Interviewer: How does a small helical binder grip a surface where greasy side chains sit among hydroxyls and exposed backbone groups?

Designer: It has to cover the nonpolar parts while compensating any polar group it cuts off from water. That is the problem at this site on an acyltransferase from the Patescibacteria group. Every structure here is computed, and every binding outcome is inferred from those models rather than measured.

Interviewer: The target sequence is: MFKEIGLKRIIKYFFMELWYWVFLLLPYSPLRIWWLRLGGAKIGRNCFIDRIFLMNLDRTGLFGLTLGNDCYLGPVVLLDLAGKITLGNQVTVTARSSILSHHSVGYNDHPLIKFYPKKVLHTRLESGVVLGVNSLILPGVIIGKETLVAAGAVVRKDVPERVMVAGIPAIVKKKLQ

The starting minibinder, 63 residues long, is: SEFTAKELITILFGPELAEEHPESFEYLEKLYHRIMGDEDSGLSEEQKFFKFIRLADRYLMAN

Co-folded model of the target and the binder:
């Protein structure tokens, strides 16, 4: 028998899980986008959203998700919505890429907490950014306009506009004109 | 524009694709040229790129 605060949290968790399962059943992008907007996401015109993995919907959740116009989220893209994720216009996130908005090493009693405290951070991809397959964007990173992130890259720091970055950790490989 | 089709595919889908799955790499290269070269589609260059990525993702996930 849970206290009212714990019960309210448990009910919200189950409601958001059920709501997410409905999202996964929707057969094509316009229905998926409509459902995401109903859940609080701000999504512009002409976006395409495949079946994606949405984590932490019971935290900041869809109210923290903003996409501009003409964005693409490919299959099995992971969005960590513990914090806010903002995509500008014409942002392309290819298959299996992950965008994180928080980090934690464990529960509050974990011995590393004092060195690596839990953080929730706003992650932003500015307009025209393209993420190659299986790339990883760490919490709080800002990727500048029209930057290309190569496949498999792990981006841990802010990236300037109009560059190509690659590797683990990602470093600038080429300036784009 | 700043990259050839082969370079872009390598950057976006990984350097191993051409070596490990040459038939898939060749298919994506042909797909890229077909979509980007389609004068009758009425699509902007950005919309063509968007279409290419969507179809490439679907192809690679299915095969």
């Amino acid at each position: 028998m849970f206290k009212e605060i714990g019960l309210k949290r448990i009910i919200k968790y189950f409601f958001m899980e059920l709501w997410y399962w409905v999202f996964l059943l929707l057969p094509y992008s316009p229905l998926r986008i409509w459902w995401l907007r109903l859940g609080g996401a701000k999504i512009g015109r002409n976006c395409f959203i495949d079946r994606i993995f949405l984590m932490n919907l019971d935290r900041t959740g869809l109210f923290g998700l903003t996409l501009g116009n003409d964005c693409y989220l490919g299959p099995v893209v992971l969005l960590d919505l513990a914090g806010k994720i903002t995509l500008g216009n014409q942002v392309t996130v290819t298959a299996r890429s992950s965008i994180l908005s928080h980090h934690s090493v464990g529960y509050n009693d974990h011995p590393l907490i004092k060195f690596y405290p839990k953080k929730v951070l706003h992650t932003r991809l500015e307009s025209g950014v393209v993420l190659g397959v299986n790339s990883l964007i760490l919490p709080g990173v800002i990727i500048g306009k029209e930057t290309l992130v190569a496949a498999g890259a792990v981006v841990r720091k802010d990236v300037p506009e109009r560059v190509m970055v690659a590797g683990i950790p990602a470093i600038v490989k080429k300036k784009l004109q | 524009s700043e990259f050839t089709a082969k370079e872009l595919i390598t950057i976006l889908f990984g350097p191993e694709l051409a070596e490990e799955h040459p038939e898939s790499f060749e298919y994506l290269e042909k797909l890229y040229h077909r979509i980007m070269g389609d004068e009758d589609s009425g699509l902007s260059e950005e919309q063509k790129f968007f279409k290419f990525i969507r179809l490439a993702d679907r192809y690679l996930m299915a095969n």

Mutations always refer to the binder. Its loop residue Glu2 touches target Leu176 and Gln177, while in helix 3 Glu46 hydrogen-bonds to target Gln90 and Ile53 rests on Tyr72 and Thr92. Can I order Glu2Asp/Glu46Asn/Ile53Val without worrying about losing binding?

Designer: Yes, predicted binding improves, and this becomes the current lead. Asp2 adds a backbone hydrogen bond to target Lys174, Asn46 keeps the bond to Gln90, and Val53 also reaches Thr94. Shorter side chains may seat the binder better, but none can take individual credit.

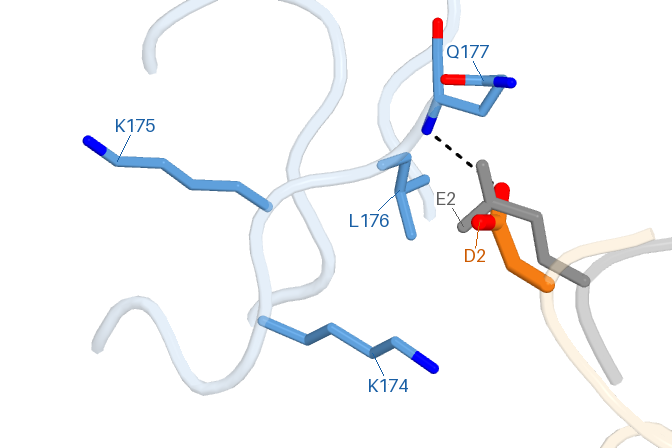
Glu2Asp beside target Lys174, Lys175, Leu176 and Gln177, with the old side chain gray, the new one orange and target residues blue. Here and below, any dashes link polar atoms that lie close in one sampled model; the description keeps to bonds found in a majority of the models.

Interviewer: Lys30, in helix 2, has no lasting contact with the target. Does Lys30Glu favour binding or disfavour it?

Designer: Neither, the prediction suggests, so the lead stays. Glu30 also makes no contact, which probably explains why reversing the charge matters little.

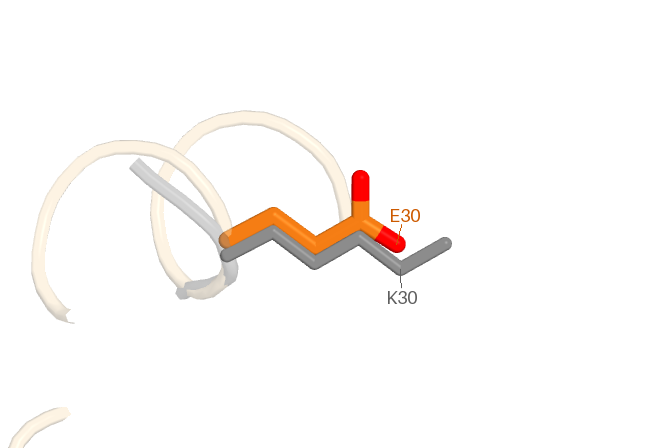
Lys30Glu, with no target residue near enough to draw.

Interviewer: Leu12, in helix 1, bonds backbone to backbone with target Val133. In helix 3, Asp57 hydrogen-bonds to target Tyr72 and Ala95, and Arg58 forms a salt bridge with Asp50. Before I put Leu12Lys/Asp57Glu/Arg58Lys on the order sheet, does it hurt binding?

Designer: Yes, predicted binding suffers badly. The candidate cannot be placed reliably on the target, so there are no new contacts to interpret.

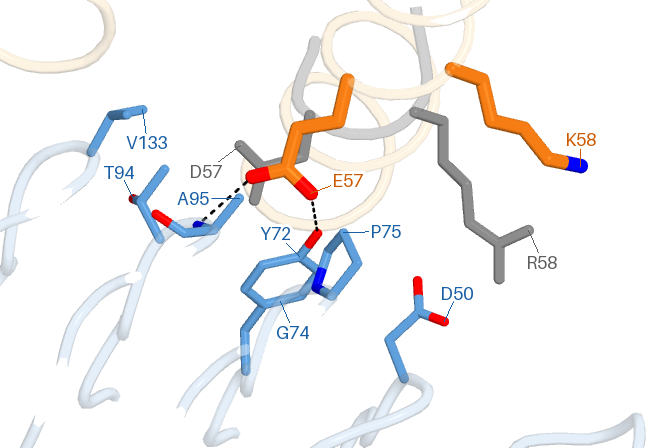
Asp57Glu/Arg58Lys near target Asp50, Tyr72, Pro75 and Ala95.

Interviewer: Good or bad for binding: Leu12Trp alone, at that backbone link to target Val133?

Designer: Very bad, in the model. Trp12 keeps the link and touches target Val130, but binder Asp2 loses target Lys174 and Leu176. The bulky ring may nudge the binder's N-terminal region out of place.

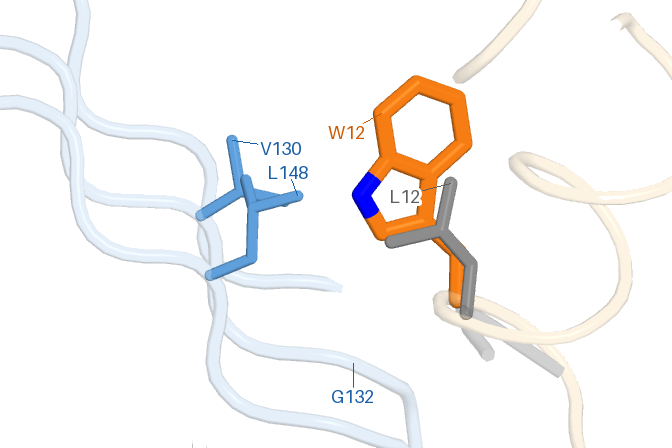
Leu12Trp beside target Val130, Gly132 and Leu148.

Interviewer: Loop residue Phe3 covers target Leu148, Met164, Lys174 and Leu176. Phe50, in helix 3, meets target Phe48, Asp70 and Tyr72, and Asp57 holds Tyr72 and Ala95. Can I safely order Phe3Val/Phe50Val/Asp57Pro?

Designer: No, binding is expected to drop. Val3 only grazes its patch, Val50 keeps just target Tyr72, and Pro57 loses contact. Lost packing, lost hydrogen bonds and proline's strain on a helix could all contribute.

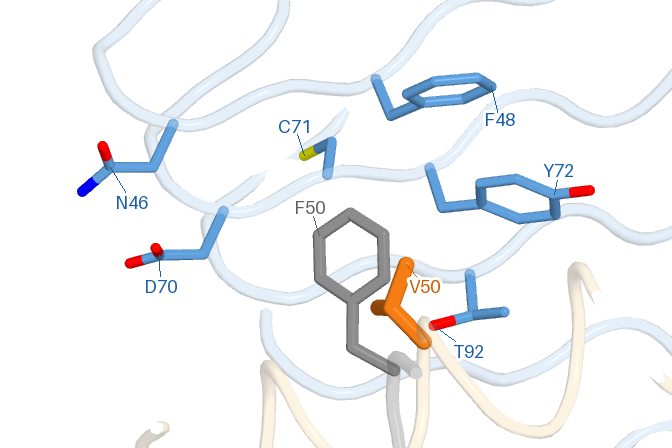
Phe50Val near target Phe48, Asp70, Tyr72 and Thr92.

Interviewer: Met61, late in helix 3, lies against target Pro75 and Ala95. Does Met61Phe favour binding or disfavour it?

Designer: It favours predicted binding and joins the current lead. Phe61 keeps those contacts and adds target Val76, so the ring probably covers this nonpolar patch more fully. Binder Phe50 also shifts toward target Gln90 and Val130.

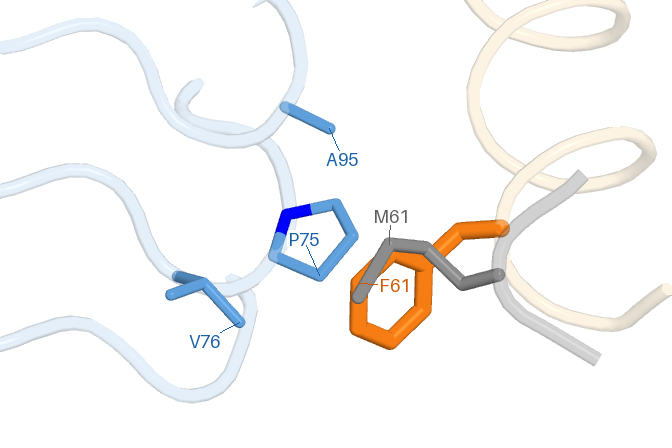
Met61Phe beside target Pro75, Val76 and Ala95.

Interviewer: Loop residue Gly14 brushes target Ala151. Arg54, in helix 3, hydrogen-bonds to target Thr92 and the Asp70 backbone, and Arg58 now leans on Phe48 and Tyr72. Before I order Gly14Tyr/Arg54His/Arg58Asp, does it hurt binding?

Designer: Yes, modelled binding falls sharply. Tyr14 gains nothing, His54 touches target Phe48 and Tyr72 without the old hydrogen bonds, and Asp58 disengages. Either those losses or replacing the flexible glycine could be responsible.

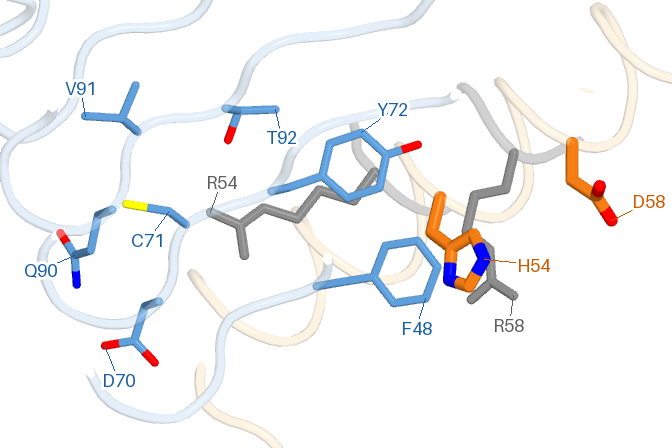
Arg54His/Arg58Asp near target Phe48, Asp70, Tyr72 and Thr92.

Interviewer: Ile11, in helix 1, nestles against target Leu148, Ala150 and Met164 and bonds to the Ala151 backbone. Good or bad for binding: Ile11Phe?

Designer: Bad, by prediction. Phe11 keeps all that and adds target Val149, but binder Phe3 slips off Lys174 and Leu176. The larger residue may crowd a patch that it shares with Phe3.

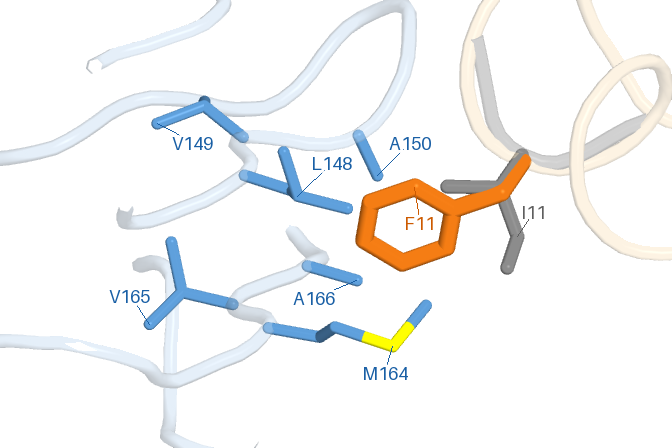
Ile11Phe beside target Leu148, Val149, Ala150 and Met164.

Interviewer: Phe50 now touches target Gln90, Gly128 and Val130, Arg58 touches Phe48 and Tyr72, and Phe61 covers the Pro75 patch. Can I order Phe50Gln/Arg58Glu/Phe61Met without losing binding?

Designer: Yes, binding is predicted to improve, making this the current lead. Gln50 hydrogen-bonds to target Thr92 and the backbones of Asp70 and Val91. Glu58 sits near the like charge of target Asp50, and the restored Met61 makes only faint contact. The glutamine's bonds plausibly outweigh those apparent costs, though this candidate cannot separate the effects.

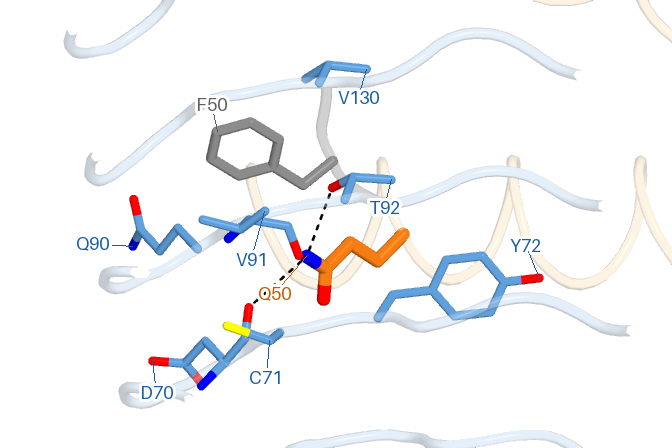
Phe50Gln among target Asp70, Tyr72, Val91 and Thr92.

Interviewer: Leu12 has its link to target Val133, Asn46 touches Gln90, and Phe49, in helix 3, covers Thr92 and Val130. Does Leu12Phe/Asn46Ser/Phe49Thr favour binding or disfavour it?

Designer: It strongly disfavours predicted binding. Phe12 reaches target Val130, as tryptophan does, Ser46 hardly meets Gln90, and Thr49 loses contact. Extra bulk at 12 and lost coverage at 49 are both suspects.

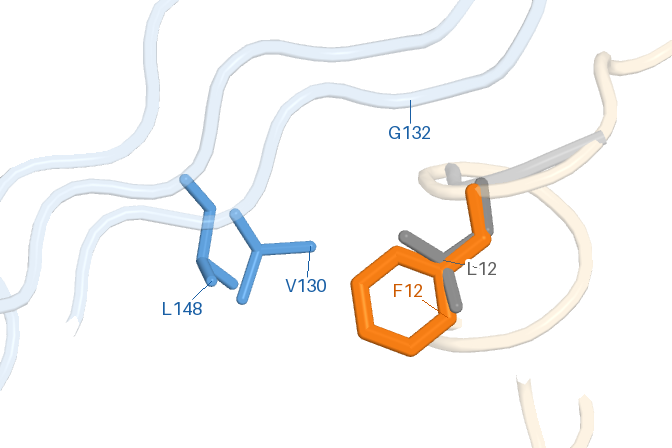
Leu12Phe beside target Val130, Gly132 and Leu148.

Interviewer: Asp57 bonds to target Tyr72 and the Ala95 backbone, and touches Pro75. Before Asp57Asn goes on the order sheet, does it hurt binding?

Designer: Yes, computed binding suffers. Asn57 loses those bonds and only skims target Pro75 and Ala95. Although similar in size, it swaps an acceptor oxygen for a donor group, which suggests the site prefers a carboxylate.

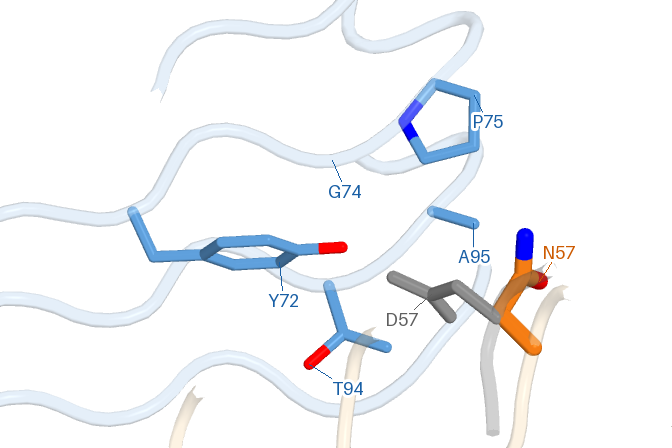
Asp57Asn near target Tyr72, Pro75 and Ala95.

Interviewer: Gly14 only just reaches target Ala151. Good or bad for binding: Gly14Asn?

Designer: Bad, the model says. Asn14 has no stable contact, and the contacts don't really explain the drop. The turn after helix 1 may need backbone angles that glycine adopts most easily.

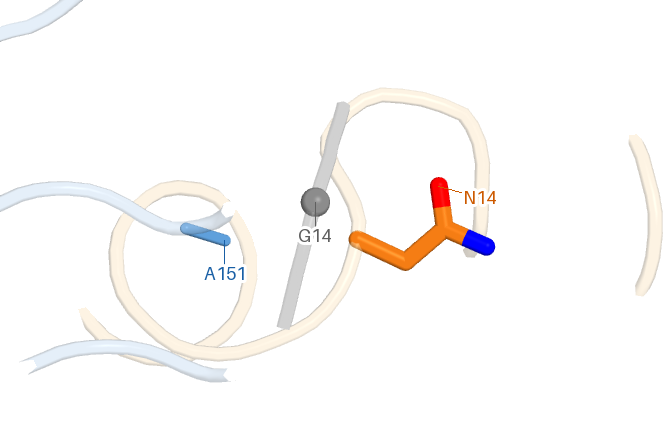
Gly14Asn beside target Ala151.

Interviewer: Phe3 covers the target's Leu148 patch, Val53 meets Tyr72, Thr92 and Thr94, and Asp57 holds Tyr72 and Ala95. Can I order Phe3Trp/Val53Leu/Asp57Asn without worry?

Designer: No, predicted binding drops steeply, and no trustworthy bound arrangement emerges. Asp57Asn is already unfavourable alone, and the larger residues at 3 and 53 may add crowding.

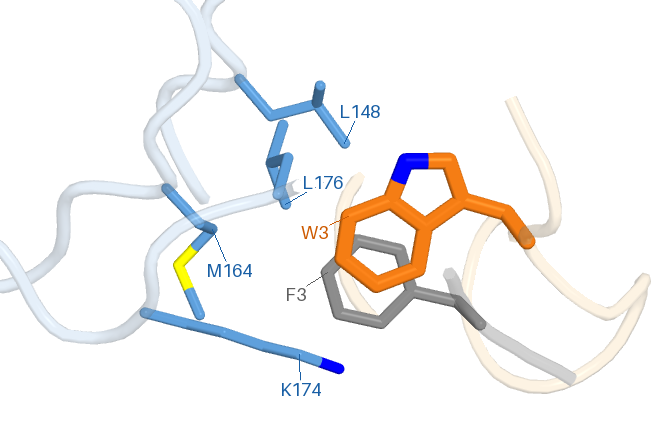
Phe3Trp near target Leu148, Met164, Lys174 and Leu176.

Interviewer: In the current lead, Arg54 lies along target Phe48 and Tyr72 without its earlier hydrogen bonds. Does Arg54Lys favour binding or disfavour it?

Designer: Neither, it seems from the prediction, so Arg54 stays. Lys54 meets the same rings, suggesting that either long, positively charged side chain serves.

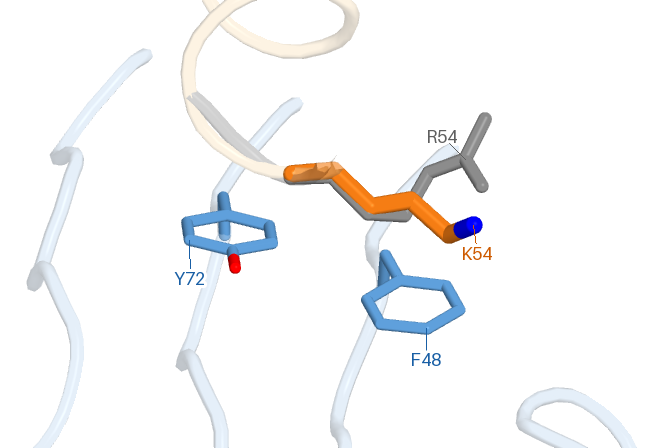
Arg54Lys beside target Phe48 and Tyr72.

Interviewer: Phe49 rests on target Thr92 and Val130. Before I order Phe49Arg, tell me: does it hurt binding?

Designer: Yes, binding is expected to suffer. Arg49 makes no lasting contact, probably because its charged tip prefers water to this largely nonpolar spot.

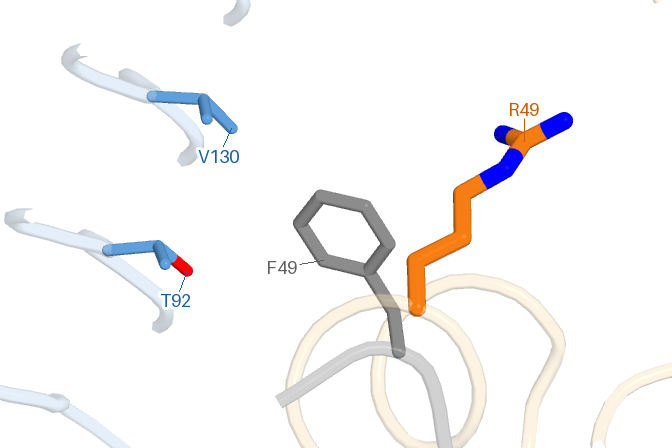
Phe49Arg near target Thr92 and Val130.

Interviewer: Loop residues Thr4 and Glu20 don't engage the target, whereas Asp57 bonds to its Tyr72 and Ala95. Good or bad for binding: Thr4Ser/Glu20Asn/Asp57Glu?

Designer: Neither good nor bad in the model, and the lead is unchanged. Ser4 and Asn20 stay off the interface, while Glu57 preserves the hydrogen bonds, presumably because it keeps the carboxylate.

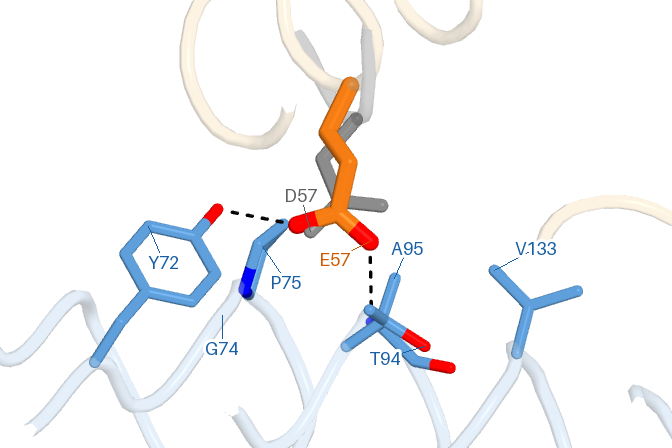
Asp57Glu near target Tyr72, Pro75, Thr94 and Ala95.

Interviewer: Gln50 hydrogen-bonds to target Asp70, Val91 and Thr92. Can I order Gln50Val without losing binding?

Designer: No, predicted binding drops. Val50 only touches target Tyr72, being short and without side-chain hydrogen-bonding groups. This single mutation supports the idea that glutamine's polar contacts matter.

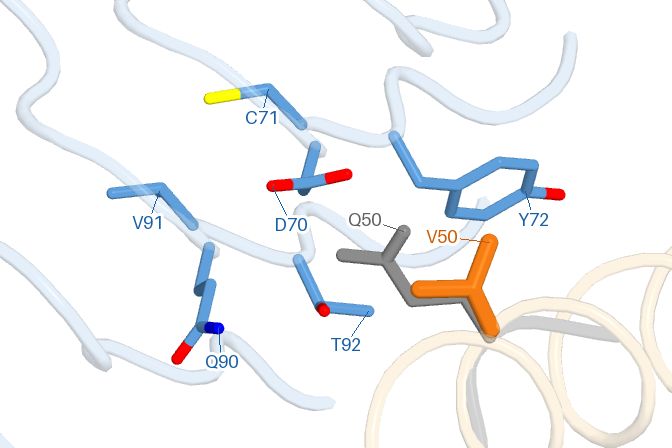
Gln50Val among target Asp70, Tyr72, Val91 and Thr92.

Interviewer: Phe13, at the end of helix 1, presses on target Thr94 and Val133. Does Phe13Met favour binding or disfavour it?

Designer: It disfavours modelled binding heavily. Met13 merely grazes target Val133 and Ala151, and binder Asp2 loses its hold on the target's C-terminal end. New contacts, including a salt bridge from binder Glu7 to target Lys174, don't compensate. The rigid ring may help position the whole binder.

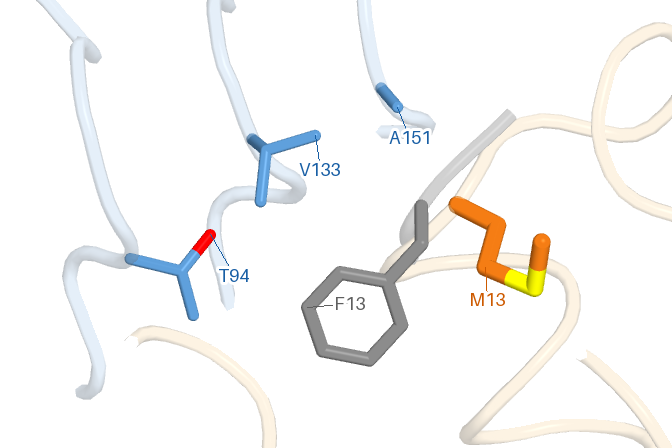
Phe13Met beside target Thr94, Val133 and Ala151.

Interviewer: Back to Asp57 and its bonds to target Tyr72 and Ala95. Before I order Asp57Glu alone, does it hurt binding?

Designer: No, it's predicted to be essentially neutral, and Asp57 stays. Glu57 keeps those bonds, so the site seems to tolerate extra length. That points to the other mutations, or their combination, in the poor showing of Leu12Lys/Asp57Glu/Arg58Lys.

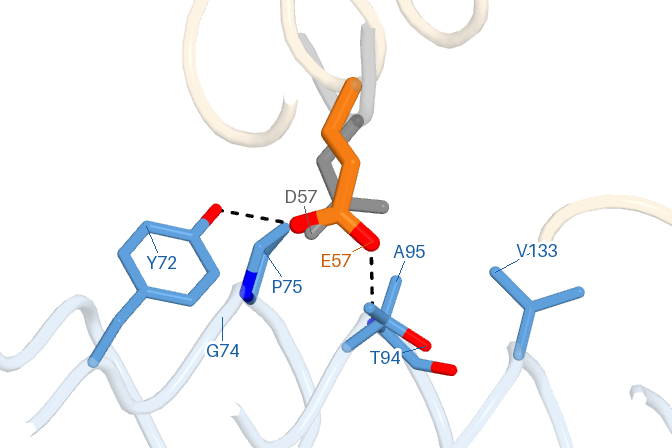
Asp57Glu beside target Tyr72, Pro75, Thr94 and Ala95.

Interviewer: Which candidate comes out best overall?

Designer: The one carrying Glu2Asp/Glu46Asn/Phe50Gln/Ile53Val/Arg58Glu, with position 61 back at methionine. Its predicted binding is far better than the starting design's, and its interface is modelled with confidence.

Its sequence is: SDFTAKELITILFGPELAEEHPESFEYLEKLYHRIMGDEDSGLSENQKFQKFVRLADEYLMAN

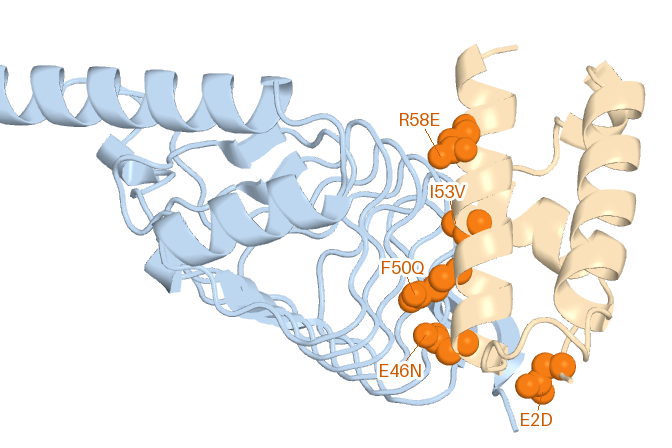
The whole final complex, with the target pale blue, the binder pale orange and side chains that differ from the start as orange spheres.

Interviewer: So what does this target want from a binder?

Designer: Near the binder's N-terminus, the predictions favour nonpolar side chains of well-matched size: Phe3 and Ile11 on the target's Leu148 and Met164, and Phe13 on its Thr94 and Val133. Binder Ile11 and Leu12 also supply backbone hydrogen bonds, Asp2 holds the target's C-terminal end, and Gly14 is best left alone.

Along helix 3, they favour Phe49 over target Val130, a compact Val53 against Tyr72, and arginine or lysine at 54. The target's polar groups call for Gln50 and a carboxylate at 57, either aspartate or glutamate. Phenylalanine at 61 helps predicted binding in an earlier lead, while the separate contributions of Asp2, Asn46, Val53 and Glu58 remain unresolved.

The predictions argue against aromatic bulk at binder positions 11 and 12, giving up the rings at 13 and 49, and removing the hydrogen-bonding groups at 50 and 57.